Biochemist: The target is flagellar assembly factor FliW from Lachnospiraceae: MDINAKYFGQVSYEKNEAIHIINGLIGFEAYTEYLPIPFHEDSDSLISLQSLEDETLSFILMNPFGIRDDYSPSLSDEDLRELDAKASEDLSYYVVCVMRDSVAESTVNLKAPLVVNARTRQARQIILDQSEYTFRHVLGDMIKEES

The starting minibinder is: MSLKEKLKEKFEKILEKSVKNYEKYKKKYGITVEEFVELVKDQIENVLEGYDIDDPEIFPLIYELFIILNNKK

This is the structural model for those sequences.
């Protein structure tokens, strides 16, 4: 199957690489079918979530555990049931970022991750009920100094 | 039609649907009008990567969403 991806041009993909986002992303509920394309082959730190329904629509997502290793999302029993989650290792997390003039000034939405069940290829954007997370966390505040 | 004009039409439809969808998110997650508008704005800004968010055709759509949702008080 082929698509003209916003950031990659012509991309061939297999059907089992696509994900279904239950009820779509917030604000984009009409779009449910996506292809996740990593910007770097050996890394999930930065992902293009390319719509299979509209070639001009692609989200840029980040792996929140790569930004903040103490990220500890807690899903409700309802969230787990809706994702058909049988084990925590079934789930992957991605967060929407908003790019600013510099990476350090950019923000990520740790409160509303896209949660993907890799086993079922189904996903849902979930708003966490955890007061430590907000819709806008500044990347520069979370970047650790390397020693 | 330019890519920017196509995005504007898409966002107009998104805004209309967002008015209907806010009550669902309010009931499920307890988010406020302000939180919801900011979240939708951020998702749109992410999609607009490489375009000016202060574009005079896009910025008013975000403001209109906020006004419409507040008038439903």
């Amino acid at each position: 199957m082929d698509i003209n991806a916003k950031y990659f041009g012509q991309v061939s993909y297999e059907k089992n690489e696509a994900i279904h986002i239950i009820n779509g992303l917030i604000g984009f509920e009409a779009y449910t079918e996506y292809l996740p394309i990593p910007f770097h082959e050996d890394s999930d730190s930065l992902i293009s979530l390319q719509s299979l329904e509209d070639e001009t629509l692609s989200f840029i997502l980040m792996n929140p555990f790569g930004i903040r290793d103490d990220y500890s999302p807690s899903l409700s029993d309802e969230d787990l049931r809706e994702l058909d989650a049988k084990a925590s290792e079934d789930l992957s997390y991605y967060v929407v970022c908003v790019m600013r003039d510099s990476v350090a000034e950019s923000t990520v939405n740790l409160k509303a991750p896209l949660v993907v069940n890799a086993r079922t290829r189904q996903a849902r954007q979930i708003i966490l009920d955890q007061s430590e997370y907000t819709f806008r966390h500044v990347l520069g505040d979370m970047i650790k100094e390397e020693s | 039609m330019s890519l920017k004009e196509k995005l504007k039409e898409k966002f107009e439809k998104i805004l209309e649907k967002s008015v209907k969808n806010y009550e669902k998110y309010k009931k499920k997650y307890g988010i406020t009008v302000e939180e919801f508008v900011e979240l939708v704005k951020d998702q749109i800004e992410n999609v607009l990567e490489g375009y000016d968010i202060d574009d005079p055709e896009i910025f008013p759509l975000i403001y209109e969403l906020f006004i419409i949702l507040n008038n439903k008080k």

Structural biologist: Every structure and outcome here comes from computational prediction, not from an assay.

Biochemist: Any binding penalty from glycine in place of the binder's Tyr29, with phenylalanine in place of Leu39?

Structural biologist: Yes, a predicted penalty. Tyr29, in the first helix, rests on target Ile127, and Leu39, in the second, on target Ile26 and Phe135. The variant cannot be placed reliably. Glycine may remove useful packing, or phenylalanine may crowd its neighbours. The starting design remains the template, the one we build on and compare against.

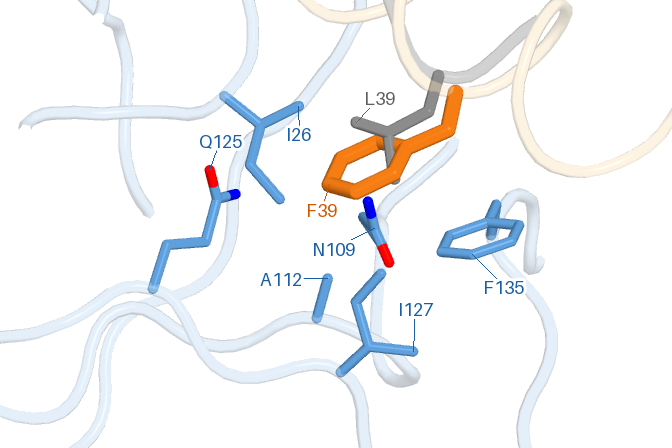
Phenylalanine in place of Leu39 near target Ile26 and Phe135, with the old side chain gray, the new one orange and target residues blue. These views use one predicted model apiece and draw its polar contacts as dashes; the discussion ignores those that don't recur across predictions.

Biochemist: With isoleucine in place of Lys17 and serine in place of Asn46, is binding tighter or looser?

Structural biologist: Tighter, as modelled. In the first helix, Lys17 only grazes target Ala30, whereas Ile17 lies against target Glu29. In the second, Ser46 gives up asparagine's packing but keeps the hydrogen bonds to the backbone of target Ile60 and Cys97, so a small polar group seems sufficient. Either mutation could supply the gain, and both enter the template.

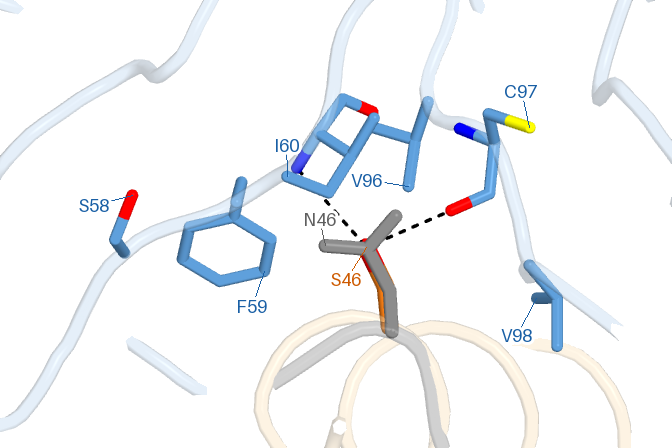
Serine in place of Asn46, beside target Phe59, Ile60 and Cys97.

Biochemist: Does tyrosine in place of Val47 hurt binding?

Structural biologist: No, predicted binding is essentially unchanged. Either residue at this second-helix position touches target Phe28, Leu57 and Phe59 and hydrogen-bonds through its backbone to target Lys6. The larger ring finds no new partner, and the template keeps valine.

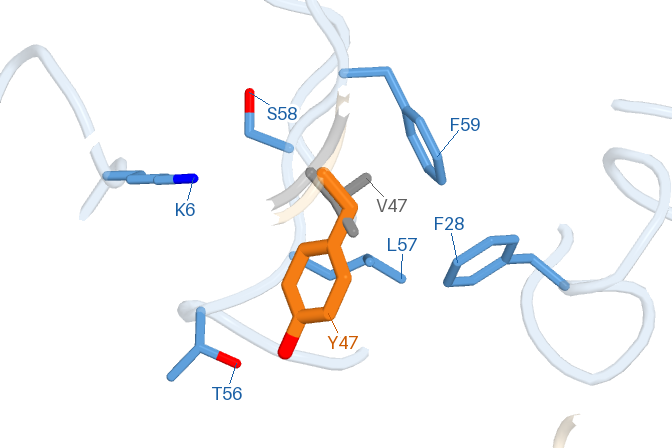
Tyrosine in place of Val47, among target Lys6, Phe28, Leu57 and Phe59.

Biochemist: Is arginine in place of Gln43 a gain-of-affinity mutation?

Structural biologist: No, it sharply reduces predicted affinity. From the second helix, Gln43 leans on target Phe28 and hydrogen-bonds to target Gln125 and the backbone of target Ile26. With arginine, no dependable binding arrangement emerges. Its longer, charged side chain probably cannot replace an amide that both donates and accepts hydrogen bonds.

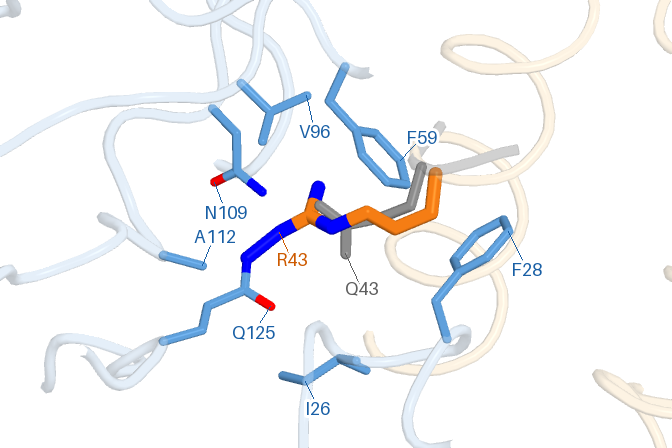
Arginine in place of Gln43, near target Ile26, Phe28 and Gln125.

Biochemist: Any penalty from isoleucine in place of Leu3 and aspartate in place of Tyr25?

Structural biologist: Yes, a large predicted penalty. Both sit in the first helix, where Leu3 has no stable target contact, but Tyr25 covers target Ile26 and hydrogen-bonds to target Glu29. The variant's placement is uncertain. I suspect the aspartate, which removes the ring and brings negative charge toward that glutamate, though its effect isn't isolated.

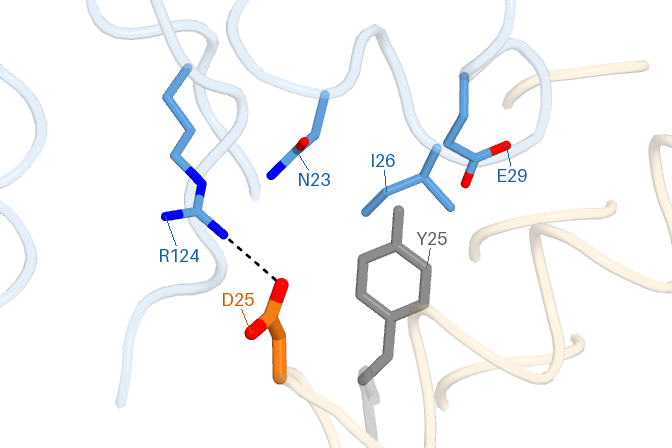
Aspartate in place of Tyr25, near target Ile26 and Glu29.

Biochemist: Do methionine in place of Tyr29 and tyrosine in place of Ile31 tighten or loosen binding?

Structural biologist: They loosen it greatly in the prediction. In the template, Tyr29 meets target Ile127, and Ile31, in the loop between the helices, meets target Phe135. The variant has no convincing fit, so this hydrophobic patch may be sensitive to side-chain shape.

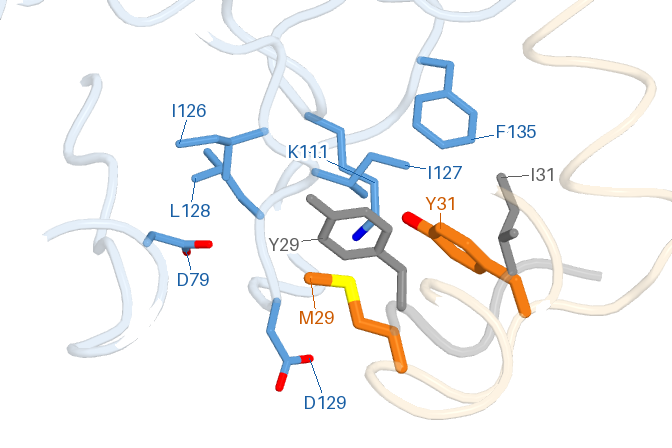
Methionine in place of Tyr29 and tyrosine in place of Ile31, near target Ile127 and Phe135.

Biochemist: Does phenylalanine in place of Gln43 hurt binding?

Structural biologist: Yes, it badly hurts predicted binding, leaving no trustworthy complex. A phenyl ring cannot make glutamine's hydrogen bonds to target Ile26 and Gln125. Together with the arginine result, that suggests the site needs glutamine's size and neutral polarity.

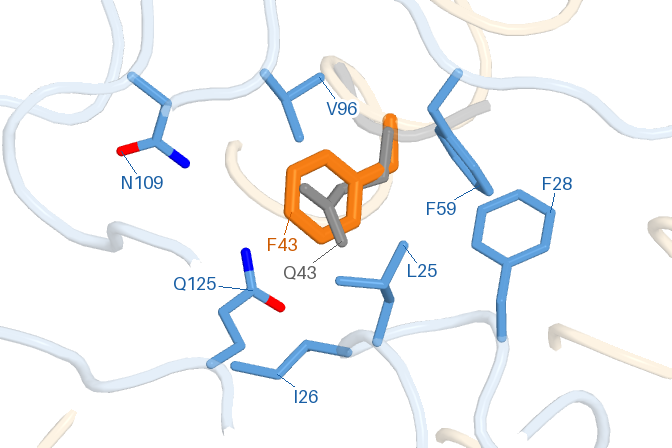
Phenylalanine in place of Gln43, near target Ile26, Phe28 and Gln125.

Biochemist: Is there an affinity gain from arginine in place of Gln43, leucine in place of Ile44 and glutamate in place of Val47?

Structural biologist: No, computed affinity falls steeply. All three original residues touch target Phe28, and the variant's contacts cannot be read reliably. Arginine is already very damaging alone. Glutamate may add the cost of a charge on a hydrophobic surface, but neither it nor leucine can be judged here.

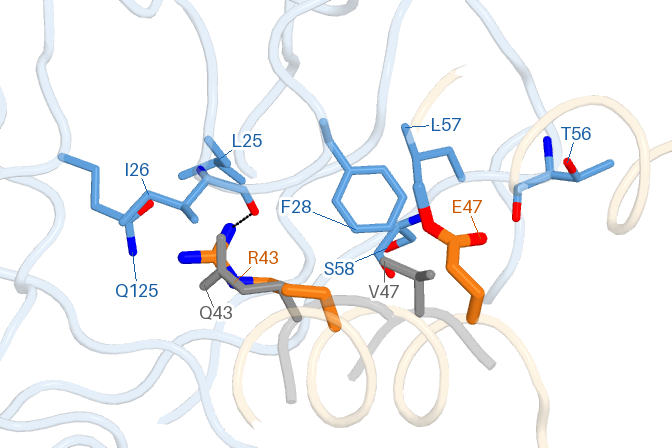
Arginine in place of Gln43 and glutamate in place of Val47, near target Phe28, Leu57 and Gln125.

Biochemist: Any penalty from leucine in place of Glu35 with phenylalanine in place of Gln43?

Structural biologist: Yes, a heavy one is predicted. Glu35, in the second helix, lies against target Phe135 in the template, while the variant has no clear docking position. Losing the hydrogen bonds of Gln43 could explain that, and leucine does not rescue it.

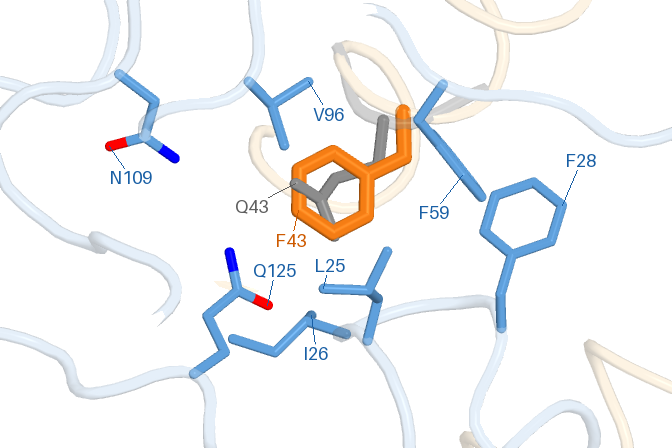
Phenylalanine in place of Gln43, with target Ile26, Phe28, Val96 and Gln125.

Biochemist: With leucine in place of Lys10 and phenylalanine in place of Ile44, does the variant bind more tightly or more loosely?

Structural biologist: More tightly than the template, by prediction. In the first helix, Lys10 forms a salt bridge with target Asp54 and a hydrogen bond to target Thr56. Leu10 trades those for packing against target Phe28 and Tyr31, while Phe44 keeps isoleucine's contact with that same Phe28. Burying aromatic surface may outweigh the polar links, although the two effects aren't separated. Both mutations carry forward.

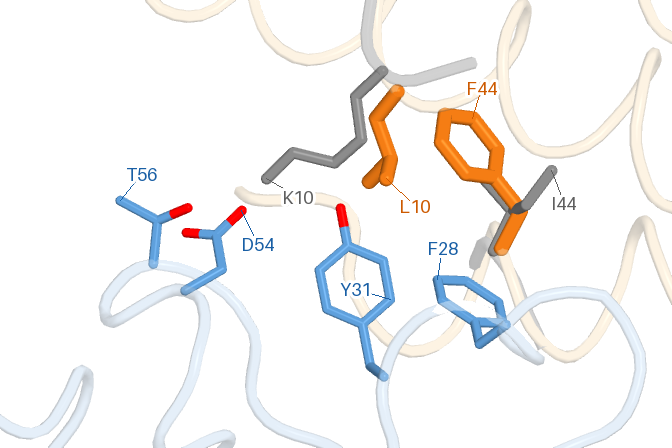
Leucine in place of Lys10 and phenylalanine in place of Ile44, with target Phe28, Tyr31, Asp54 and Thr56.

Biochemist: Do valine in place of Lys13 and methionine in place of Tyr29 hurt binding?

Structural biologist: Yes, modelled binding suffers severely. Lys13, in the first helix, only brushes target Ala30 and Tyr31, whereas Tyr29 sits on target Ile127. Once more a variant lacking Tyr29 cannot be positioned with confidence. That points toward the ring, though valine is also a poor helix former.

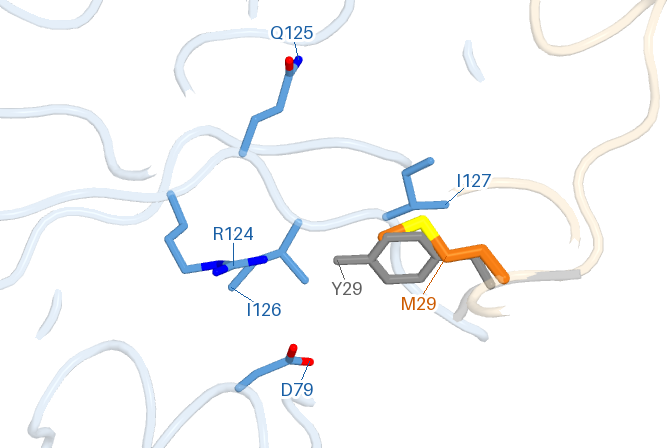
Methionine in place of Tyr29, near target Ile126 and Ile127.

Biochemist: Do alanine in place of Val47 and tyrosine in place of Glu49 raise affinity?

Structural biologist: Yes, predicted affinity improves. Ala47 lets go of target Phe28 and Leu57 but still meets target Phe59 and Lys6. In the following loop, Tyr49 exchanges glutamate's salt bridge with target Lys6 for backbone hydrogen bonds to target Lys6 and Tyr7, and settles against target Tyr7, Ile60 and Met99. The ring plausibly suits that largely nonpolar surface, but the gain belongs to the pair, and both join the template.

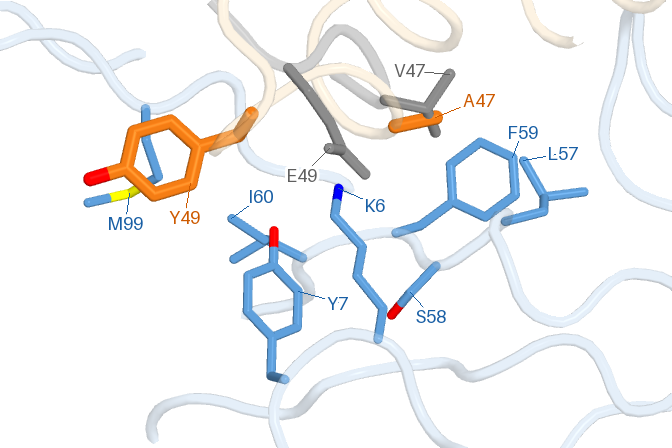
Alanine in place of Val47 and tyrosine in place of Glu49, with target Lys6, Tyr7, Phe59, Ile60 and Met99.

Biochemist: Any penalty from isoleucine in place of both Tyr29 and Ser46?

Structural biologist: Yes, a large computed penalty, with no reliable bound arrangement. The binder loses the ring that lies on target Ile127 and the serine that hydrogen-bonds to the backbone of target Ile60 and Cys97. Branched, nonpolar isoleucine mimics neither, so either mutation could be responsible.

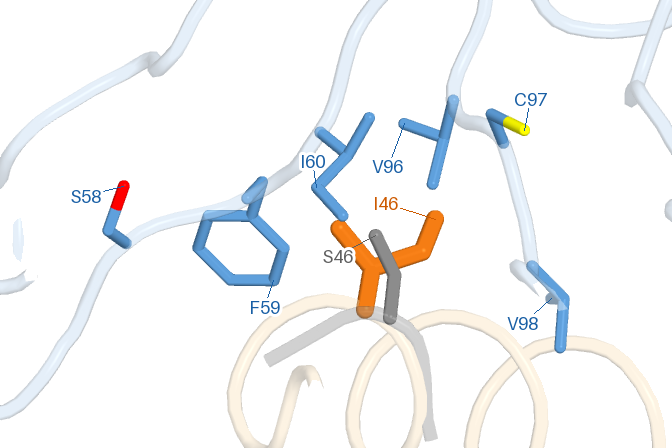
Isoleucine in place of Ser46, laid onto the template's pose near target Ile60 and Cys97.

Biochemist: Is binding tighter or looser with methionine in place of Phe44, serine in place of Ala47 and phenylalanine in place of Tyr49?

Structural biologist: Neither; it is expected to bind about as well. Each keeps its target partners: Phe28 for Met44, Lys6 and Phe59 for Ser47, and Lys6, Tyr7, Ile60 and Met99 for Phe49. The hydroxyl of binder Tyr49 therefore looks dispensable. The template stays as it is.

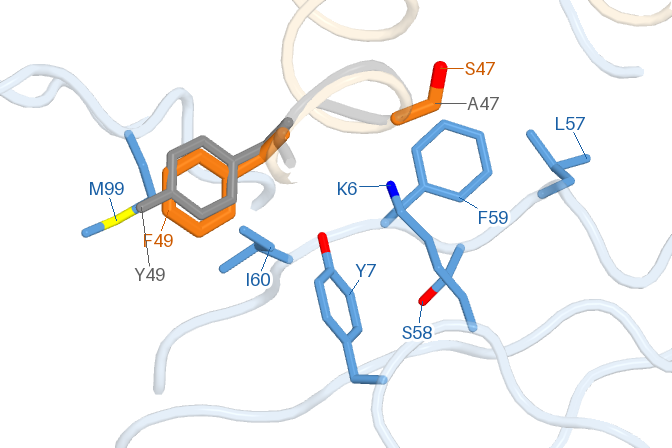
Phenylalanine in place of Tyr49 and serine in place of Ala47, with target Lys6, Tyr7, Phe59 and Met99.

Biochemist: Does leucine in place of Phe44 hurt binding?

Structural biologist: No, it helps in the prediction. Leucine still contacts target Phe28, and binder Ala47 now reaches that ring too and gains a backbone hydrogen bond with target Ser58. The smaller side chain may let the helix seat more closely, although binder Lys28 loses its salt bridge to target Glu82. Leu44 goes into the template.

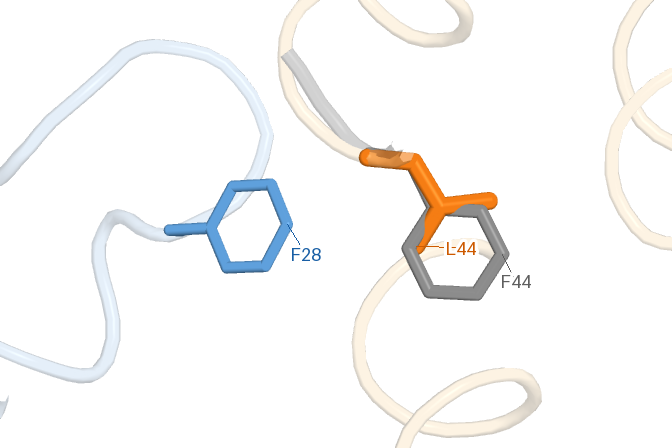
Leucine in place of Phe44, beside target Phe28.

Biochemist: Is affinity gained with tyrosine in place of Phe11, aspartate in place of Ile17 and isoleucine in place of Asp55?

Structural biologist: Yes, computed affinity improves, though the contacts don't explain why. Binder positions 11, in the first helix, and 55, in a loop, have no persistent target contact before or after. Asp17 gives up packing on target Glu29 and Ala30 and sits near that glutamate's like charge, which is normally unfavorable. Elsewhere, packing is both gained and lost. All three mutations are kept.

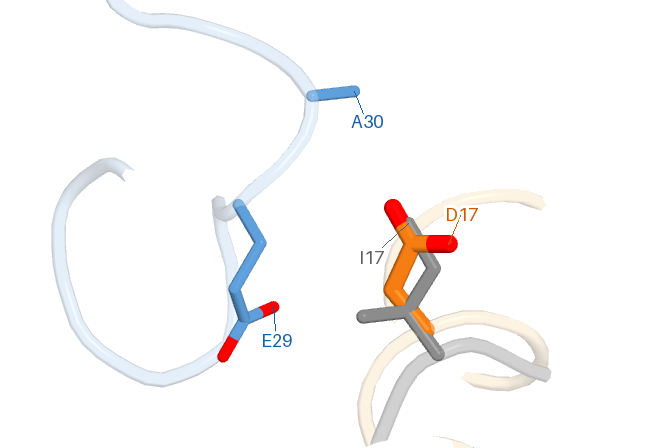
Aspartate in place of Ile17, near target Glu29 and Ala30.

Biochemist: Any penalty from glycine in place of Leu3, tryptophan in place of Ile31 and phenylalanine in place of Leu48?

Structural biologist: Yes, a large predicted penalty. Gly3 loses leucine's contact with target Thr56, and position 48, in the second helix, only skims target Lys6 either way. Trp31 reaches target Ile26 and Ile127 as well as Phe135, but binder Glu35 loses its hold on that phenylalanine. Tryptophan's bulk may disturb the fit, or glycine may loosen the first helix.

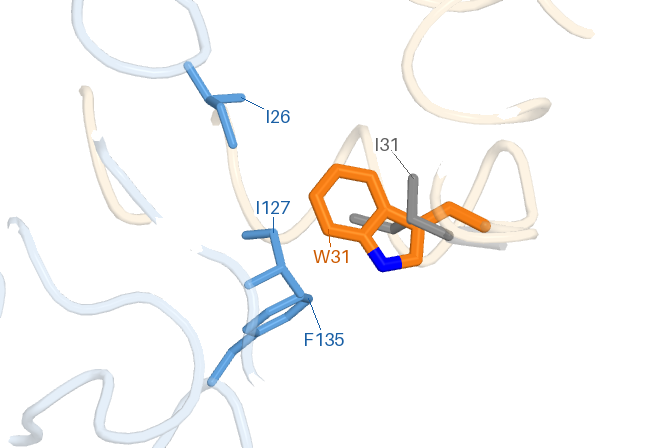
Tryptophan in place of Ile31, with target Ile26, Ile127 and Phe135.

Biochemist: Do valine in place of Tyr25 and serine in place of Tyr51 make binding tighter or looser?

Structural biologist: Much looser, as modelled. Tyr25 lies on target Ile26 and Glu29 and hydrogen-bonds to the latter, while valine scarcely reaches target Ile26 and Ile127. The loop residue Tyr51 rests on target Lys6 and hydrogen-bonds to the backbone of target Thr56, while serine just grazes the lysine. Both replacements seem too short, though their costs cannot be separated.

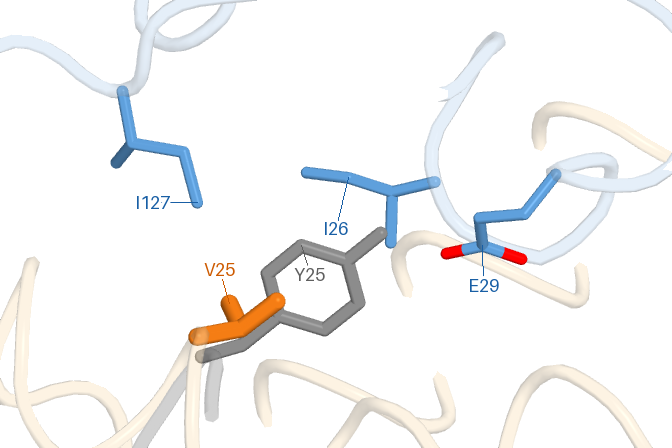
Valine in place of Tyr25, with target Ile26, Glu29 and Ile127.

Biochemist: Which design comes out best overall?

Structural biologist: The current template, predicted to bind far better than the start: MSLKEKLKELYEKILEDSVKNYEKYKKKYGITVEEFVELVKDQLESALYGYDIDIPEIFPLIYELFIILNNKK

It carries leucine in place of Lys10 and Ile44, tyrosine in place of Phe11 and Glu49, aspartate in place of Lys17, serine in place of Asn46, alanine in place of Val47 and isoleucine in place of Asp55.

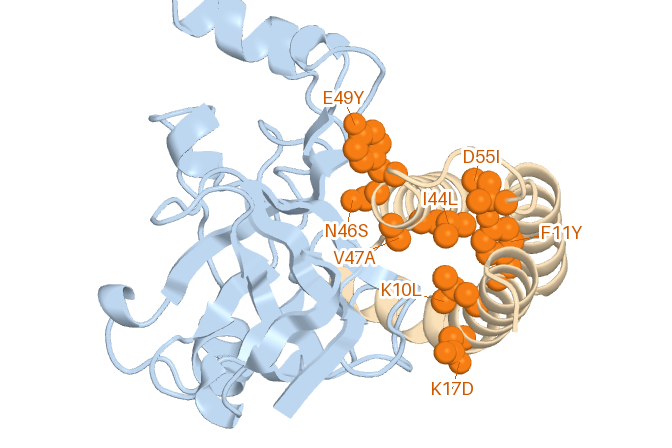
The whole final complex, with the target pale blue, the binder pale orange and side chains that differ from the start as orange spheres.

Biochemist: So what does this target want from a binder?

Structural biologist: The predictions favor a few precise polar groups amid hydrophobic packing. The clearest requirement is binder Gln43, which hydrogen-bonds to target Ile26 and Gln125. A small polar residue such as serine at 46 suits the backbone of target Ile60 and Cys97. Around these, they favor leucines at binder positions 10 and 44 against target Phe28, and an aromatic ring at 49 against target Ile60 and Met99. Binder position 47 accepts several sizes, perhaps because its hydrogen bond uses the backbone.

They also favor keeping binder Tyr25, Tyr29, Ile31 and Leu39 over the target's Ile26, Ile127 and Phe135, and binder Tyr51 beside target Lys6, although that evidence comes from combined mutations. They argue against arginine or phenylalanine at 43, against stripping those tyrosines of their rings, and against assuming that a bulkier side chain helps just because it touches more of the target.